# Fitting a nanobody to a helical patch of leucines and charges

A surface that mixes oily and charged side chains asks two things of a binder: cover the hydrocarbon, and leave nearby charges with either water or a polar partner. This site, on a hemerythrin-like domain-containing protein from Streptomyces, posed that problem. Its helices present leucines and alanines among acidic residues, histidines and an arginine.

The binder was a 126-residue nanobody, and a script chose its mutations. All structures and binding outcomes here were computed, not measured.

Target sequence: MSPEDEATAHLLVTAAFHDAAARADEQGDPSIGDFSRAVLRQFEEHQHLEGALYAVVMRYAQEHASPEDVAALRRWMGEVTGS

Starting nanobody: QVQLQESGGGLVQAGGSLRLSCAASGNISSISNMGWYRQAPGKERELVASIFGRSYPNYADSVKGRFTISRDNAKNTVYLQMNSLKPEDTAVYYCAANERRRSFLSFRYPDRVDYWGQGTQVTVSS

Modelled complex:
Amino acid sequence: MSPEDEATAHLLVTAAFHDAAARADEQGDPSIGDFSRAVLRQFEEHQHLEGALYAVVMRYAQEHASPEDVAALRRWMGEVTGS
Amino acid sequence: QVQLQESGGGLVQAGGSLRLSCAASGNISSISNMGWYRQAPGKERELVASIFGRSYPNYADSVKGRFTISRDNAKNTVYLQMNSLKPEDTAVYYCAANERRRSFLSFRYPDRVDYWGQGTQVTVSS
């Protein structure tokens, strides 16, 4: 696994769920806010992201990040899932 | 074309506080990552704090717990609250911004930053 791809993926996962938490707080939705922060804690502590959540990160990257970041994220996802 | 305008620098005693502001103007819809670098005399420009994307702050180890970065996305303005200032924080502070086409990691490298402000001097006396 490329160290640069791993670093990019970690930034994108973290940014995506910080964004989700901030949006949930703005909308007054503590359920989604708490969930998003729990995802961040699990990812920071265990370096693990549930596969159902990969689409959230990919959607964030496609909206807010560069094509290079999206490509790096896609490579990282393939490596961590064995795809 | 983007212009970055810093303000808020000055002379302050050790232990004091300053708040820097950086307003972005021009074609700002393409701007993604923003943050602050600093350069002390005889040293390389170093990343101090950044906001990746809309809301994810990141800090250099030397300033964690003392500095807080925030961003008003409606105004495209980034702030750096600097508390518990030390003489080693003395530097020119530069606002920096990248277009979305730049990778997030590019913001960590000064030669891959798209836009710089003119800089604002922060001097912390002992």

Numbering runs sequentially along each chain, without an antibody scheme. Binder positions 52–57 lie in CDR2 and 100–108 in CDR3. Each step was built on and compared with the parent, the best design up to that point.

## Step 1: R100T/R108L

Binder R100 hydrogen-bonded to the backbone of target Q62 and E63 and lay against H64, while R108 grazed target L11. The predicted effect was strongly negative. No reliable pose emerged, possibly because threonine was too short to reach that backbone.

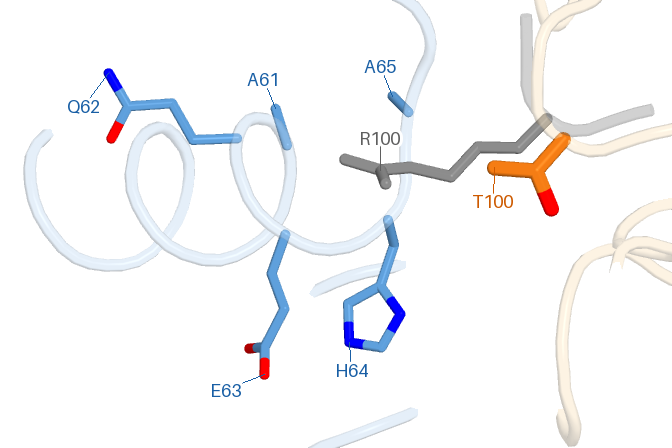
R100T near target Q62, E63 and H64, with the old side chain gray, the new one orange and target residues blue. Each close-up shows one of several predicted models, with close polar atoms joined by dashes; only those that persist from model to model count as bonds in the text.

## Step 2: S55Y/R101L

Binder S55 lightly touched target H18, D19 and A22, and R101 brushed S66. The variant ranked far lower and could not be placed with confidence. Such faint original contacts offered little explanation, though tyrosine may have crowded the helix.

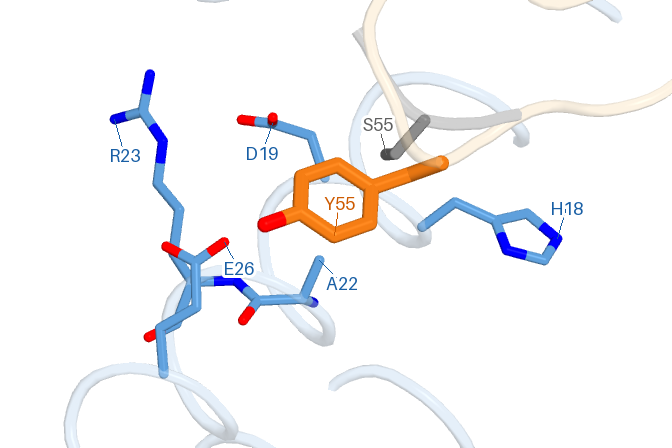
S55Y beside target H18, D19 and A22.

## Step 3: F104L/R108K

Binder F104 packed against target L11, L12, Y60 and A65, and its backbone hydrogen-bonded to D69. R108 was marginal, at target L11. This pair came out ahead in the prediction and became the parent.

L104 kept both leucines and the backbone bond and added packing against T8 and D69, while K108 had no steady partner. Binder F52 gained target L12, A15 and Y60, although S103 lost E68. The smaller residue at 104 may have made room for F52, but neither mutation was tested alone.

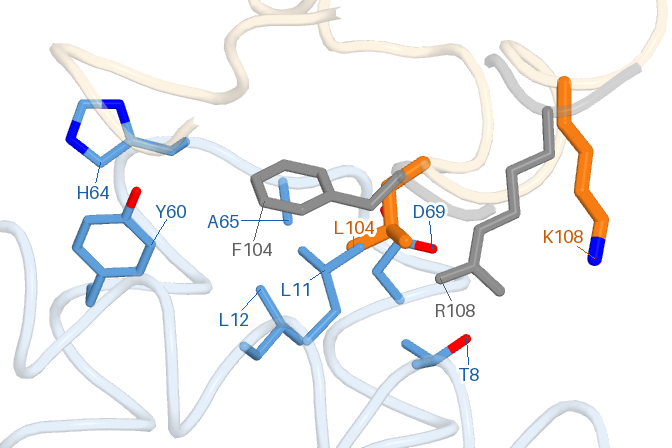
F104L/R108K with target L11, L12, Y60 and D69.

## Step 4: G53W/L105F

Binder G53 sat at the edge of target Y60 and H64, and L105 rested on E4 and A7. The double mutant ranked worse.

W53 packed on target H64 and hydrogen-bonded to its backbone, and F105 covered A7, T8 and L11. However, binder F52, Y56 and L104 lost target L12, H18 and T8, respectively. The added bulk may have disturbed the existing fit.

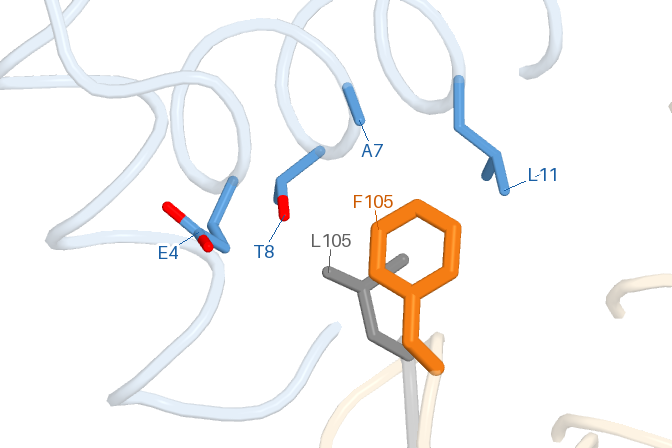
L105F among target E4, A7, T8 and L11.

## Step 5: R54K/P57N

Binder R54 formed salt bridges with target D19 and E26 but lay near the like-charged R23. P57 leaned on target H18. These mutations came out behind in the prediction.

K54 packed on D19 and R23 and kept only the E26 salt bridge, while N57 had no stable contact. Binder F52 also lost target L11. The variant seems to have given up contacts without relieving the repulsion.

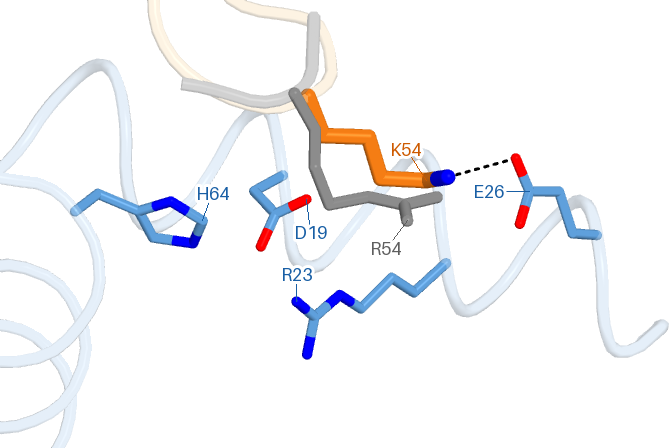
R54K near target D19, R23 and E26.

## Step 6: R54W

Here binder R54, with its salt bridges to target D19 and E26 and its proximity to R23, changed alone. The predicted effect was positive, and W54 was carried forward.

Tryptophan packed against D19 and R23. Target D19 now hydrogen-bonded to the backbones of binder W54, S55 and Y56 and to the S55 side chain, while binder S103 lost a bond to target D69. A broad, neutral ring probably removed the repulsion and let the loop settle around the aspartate, outweighing the lost salt bridges.

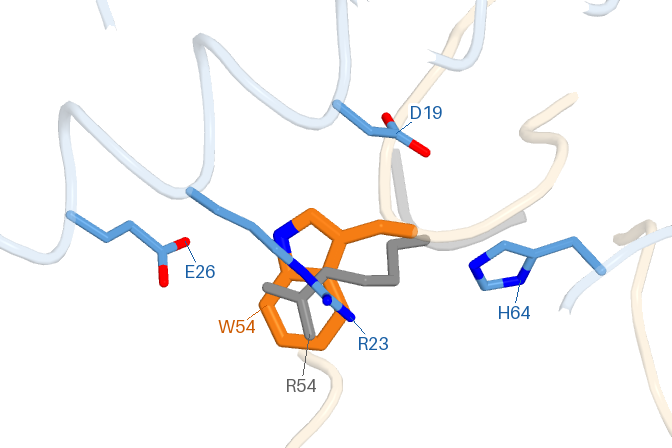
R54W near target D19, R23 and E26.

## Step 7: G53S/S55G

Binder G53 skimmed target D19, Y60 and H64, while S55 bonded to D19 through backbone and side chain. The result ranked much lower.

The pose shifted, neither new residue held a contact, and binder F52 lost target L12, A15 and Y60. Removing the hydroxyl at 55, or restricting the backbone at 53, could have unsettled the loop.

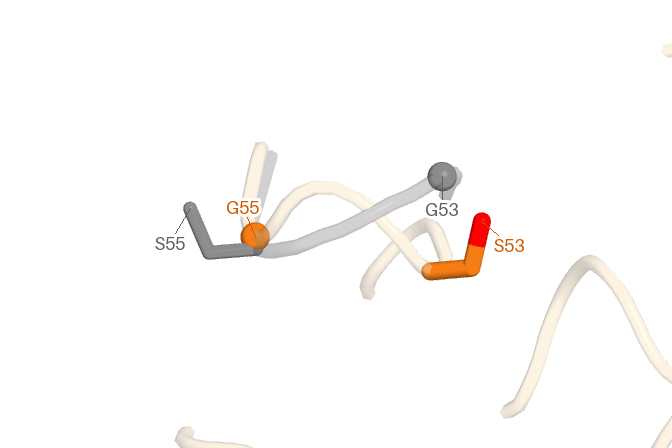
G53S/S55G, with the two binders superimposed.

## Step 8: F52Y/L104Q

Binder F52 nestled among target L11, L12, A15, Y60, H64 and A65. L104 packed on T8, L11, L12 and D69, with a backbone bond to D69. The variant was far inferior by the score.

Both new side chains packed only on L11, though the D69 backbone bond survived. Binder Y56 and R100 also lost hydrogen bonds. A hydroxyl and an amide were probably costly to bury in this oily patch.

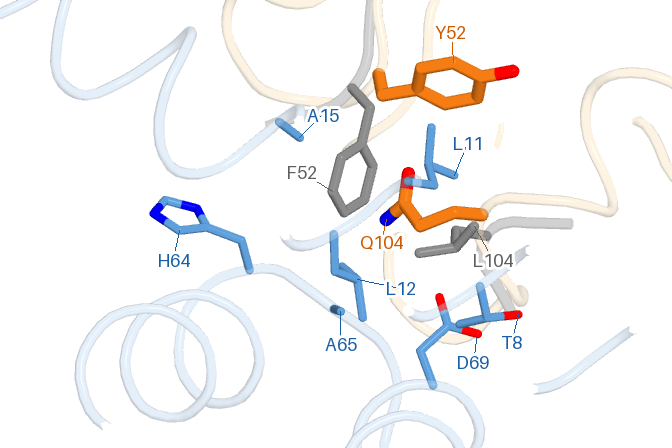
F52Y/L104Q around target L11, L12, A15 and D69.

## Step 9: S103H/L105W

Binder S103 made only glancing contact with target S66, E68 and D69, and L105 lay on E4 and A7. The design ranked higher and replaced the parent.

H103 packed on E68 and hydrogen-bonded to D69. W105 spread over A7, T8 and L11 and hydrogen-bonded to T8, which binder L104 no longer packed against. Both rings offer a flat surface and a hydrogen-bond donor, which plausibly suited this partly polar rim, although their contributions could not be separated.

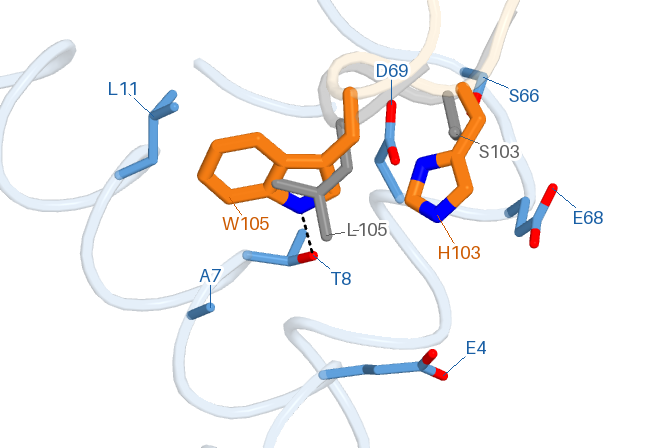
S103H/L105W with target A7, T8, L11, E68 and D69.

## Step 10: F52L/L104V

Binder F52 and L104 shared target L11 and L12, with F52 extending to A15, Y60, H64 and A65, and L104 to D69. In the prediction, the pair fell far behind.

The nanobody adopted another pose, with L52 disengaged and V104 at target A15 and D19. Both replacements were hydrophobic, so the patch apparently needed the right size and shape too.

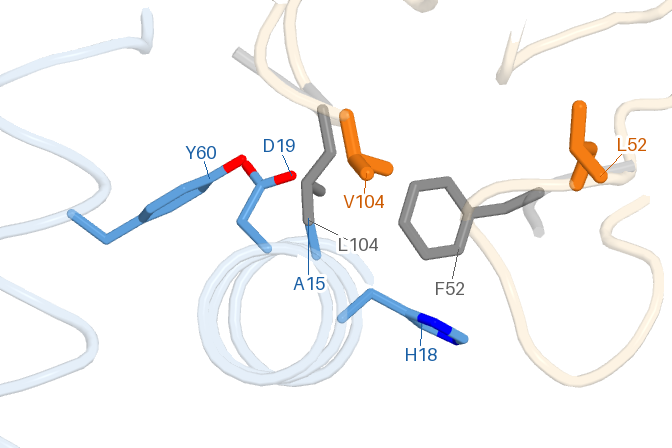
L104V/F52L with target A15, H18, D19 and Y60.

## Step 11: Y56L/R100F

Binder Y56 lay along target L11, T14, A15 and H18, its backbone bonded to D19. R100 hydrogen-bonded to the backbone of target Q62, packed on H64 and A65, and shared a backbone bond with S66. The variant ranked far worse, with no dependable pose. Phenylalanine lacks arginine's side-chain donors, and leucine presumably covered less helix than tyrosine.

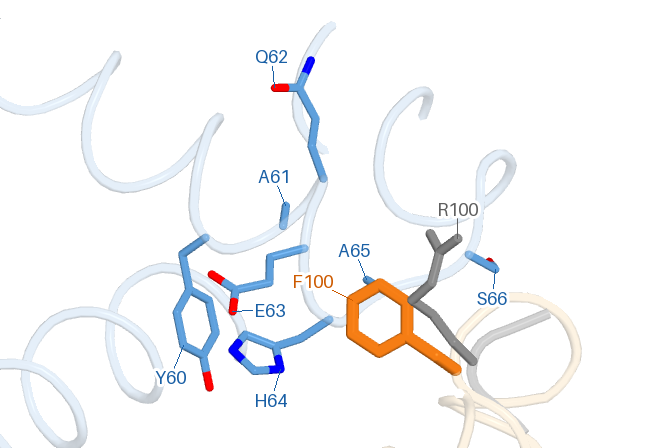
R100F near target Q62, H64, A65 and S66.

## Step 12: G53N/W54D

Binder G53 hovered near target D19, Y60 and H64, while W54 packed on D19 and R23 and bonded to D19 through its backbone. The predicted effect was sharply negative, and the pose was unresolved. Aspartate may have been repelled by D19, with asparagine at 53 a possible further burden.

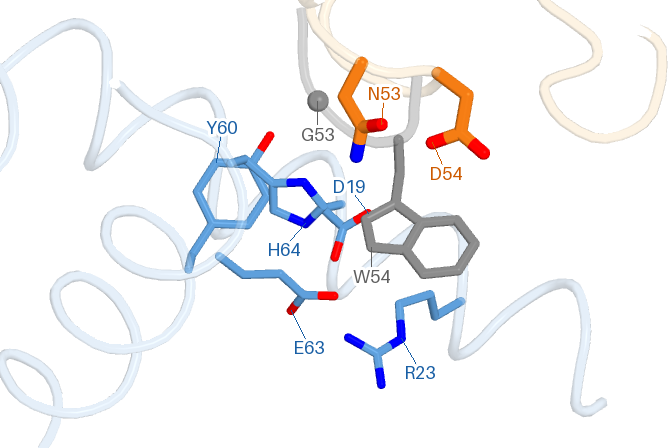
W54D/G53N near target D19, R23 and H64.

## Step 13: R100N

Binder R100, which engaged target Q62, H64, A65 and S66, was the only residue changed. The design ranked much lower and yielded no trustworthy pose. Asparagine can donate hydrogen bonds, so polarity alone was not enough: arginine's reach, its charge near an acidic surface, or both probably mattered.

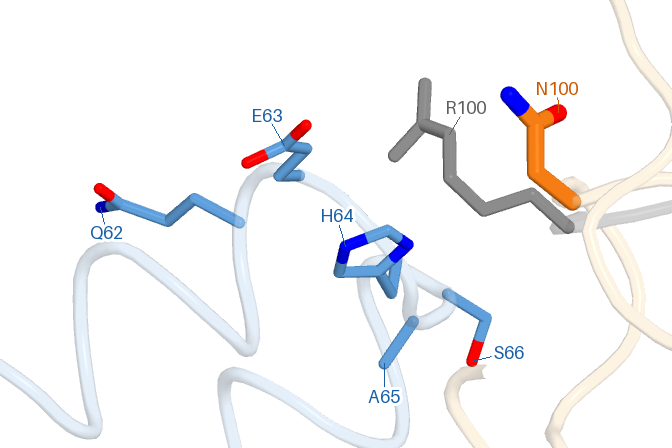
R100N beside target Q62, H64 and S66.

## Step 14: Y56A/R100W

Binder Y56 covered target L11, T14, A15 and H18, and R100 held the stretch from Q62 to S66. This combination came out far behind in the prediction, without a credible pose. Alanine removed the ring at 56, and tryptophan, though large, likely could not mimic a flexible, charged arginine.

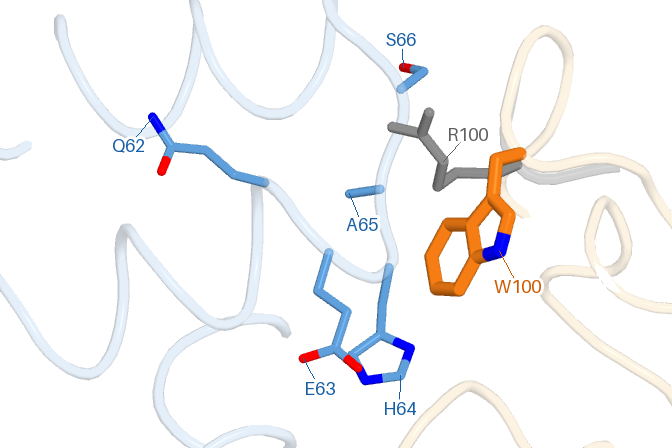
R100W beside target Q62, H64 and S66.

## Step 15: W54Y/Y56R

Binder W54 rested on target D19 and R23, and Y56 on L11, T14, A15 and H18. Both backbones bonded to D19. The variant was greatly inferior by the score.

The pose changed, putting Y54 against target H18, A21 and R37, and R56 against E44. Arginine may have been a poor match for the largely nonpolar surface that Y56 had covered.

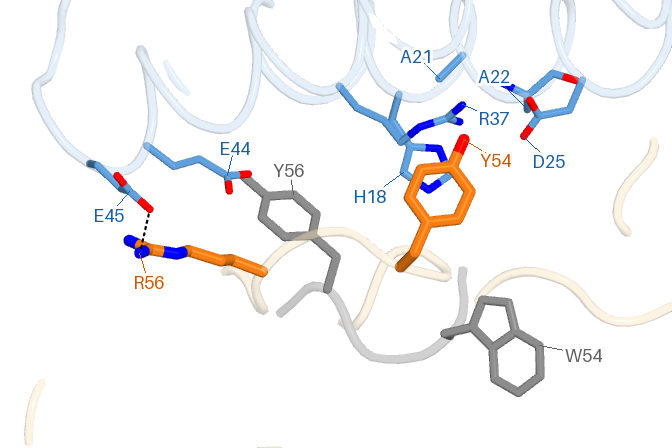
W54Y/Y56R with target H18, A21, R37 and E44.

## Step 16: Y56P/R102H

Binder Y56 paired its helix packing with a backbone bond to target D19, whereas R102 just grazed S66 and D69. The design ranked far worse.

P56 packed only on H18, and H102 remained peripheral. Binder W54 slid from target R23 toward H18 and A22, and F52 lost Y60. Proline has neither an aromatic ring nor a backbone NH to offer D19, making it the likelier cause.

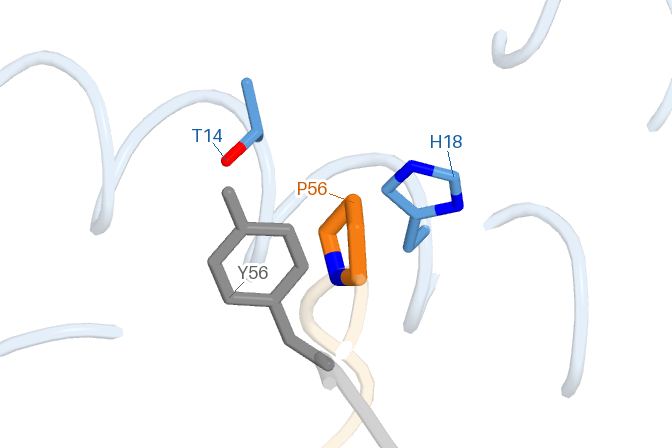
Y56P beside target T14 and H18.

## Step 17: S55D

Binder S55 hydrogen-bonded to target D19 through both backbone and hydroxyl. The predicted effect of this single mutation was strongly negative. The nanobody moved to a different pose where D55 had no steady partner, probably because a hydrogen-bond donor had become a negative charge facing another aspartate.

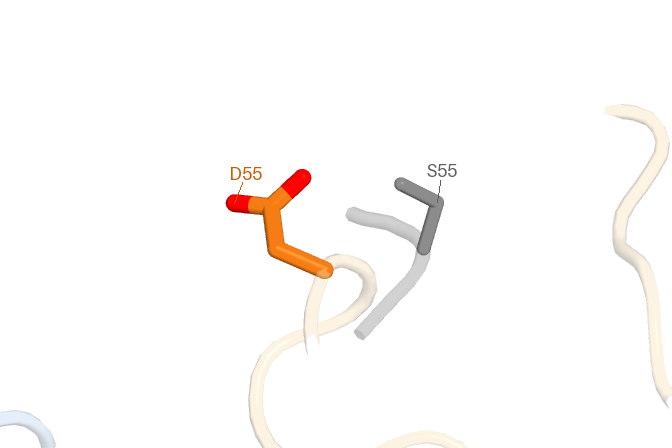
S55D, with the two binders superimposed.

## What the predictions favor

The best design came from step 9 and carried R54W/S103H/F104L/L105W/R108K. It ranked far higher than the start, with a confidently predicted interface.

Final nanobody: QVQLQESGGGLVQAGGSLRLSCAASGNISSISNMGWYRQAPGKERELVASIFGWSYPNYADSVKGRFTISRDNAKNTVYLQMNSLKPEDTAVYYCAANERRRHLWSFKYPDRVDYWGQGTQVTVSS

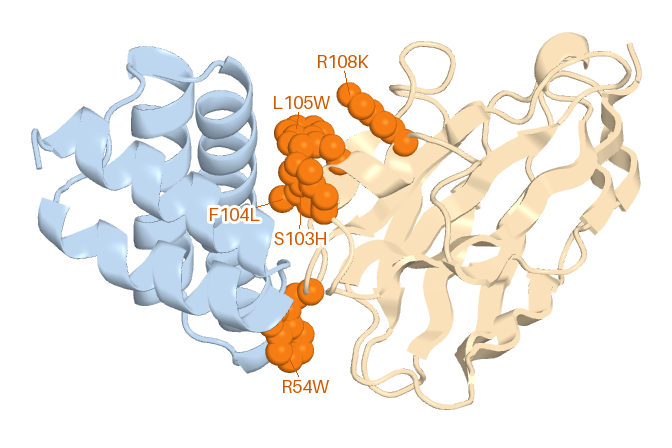
The final complex, with the target pale blue, the binder pale orange and side chains that differ from the start as orange spheres.

The predictions favor a well-fitted nonpolar core, with binder F52 and L104 over target L11 and L12, and Y56 along the helix toward H18. Around target D19, they favor a broad neutral ring at 54, a small hydroxyl at 55, and backbone NH groups free to bond. Position 100 calls for arginine against the target's Q62–S66 backbone. At the rim, hydrogen-bonding rings did well together, H103 by target E68 and D69 and W105 by T8.

Single mutations argue against a short neutral residue at 100, an acid at 55, and arginine at 54 beside target R23. Paired mutations suggest, less firmly, keeping G53 and P57, retaining the ring at 56, and avoiding polar or undersized replacements for F52 and L104.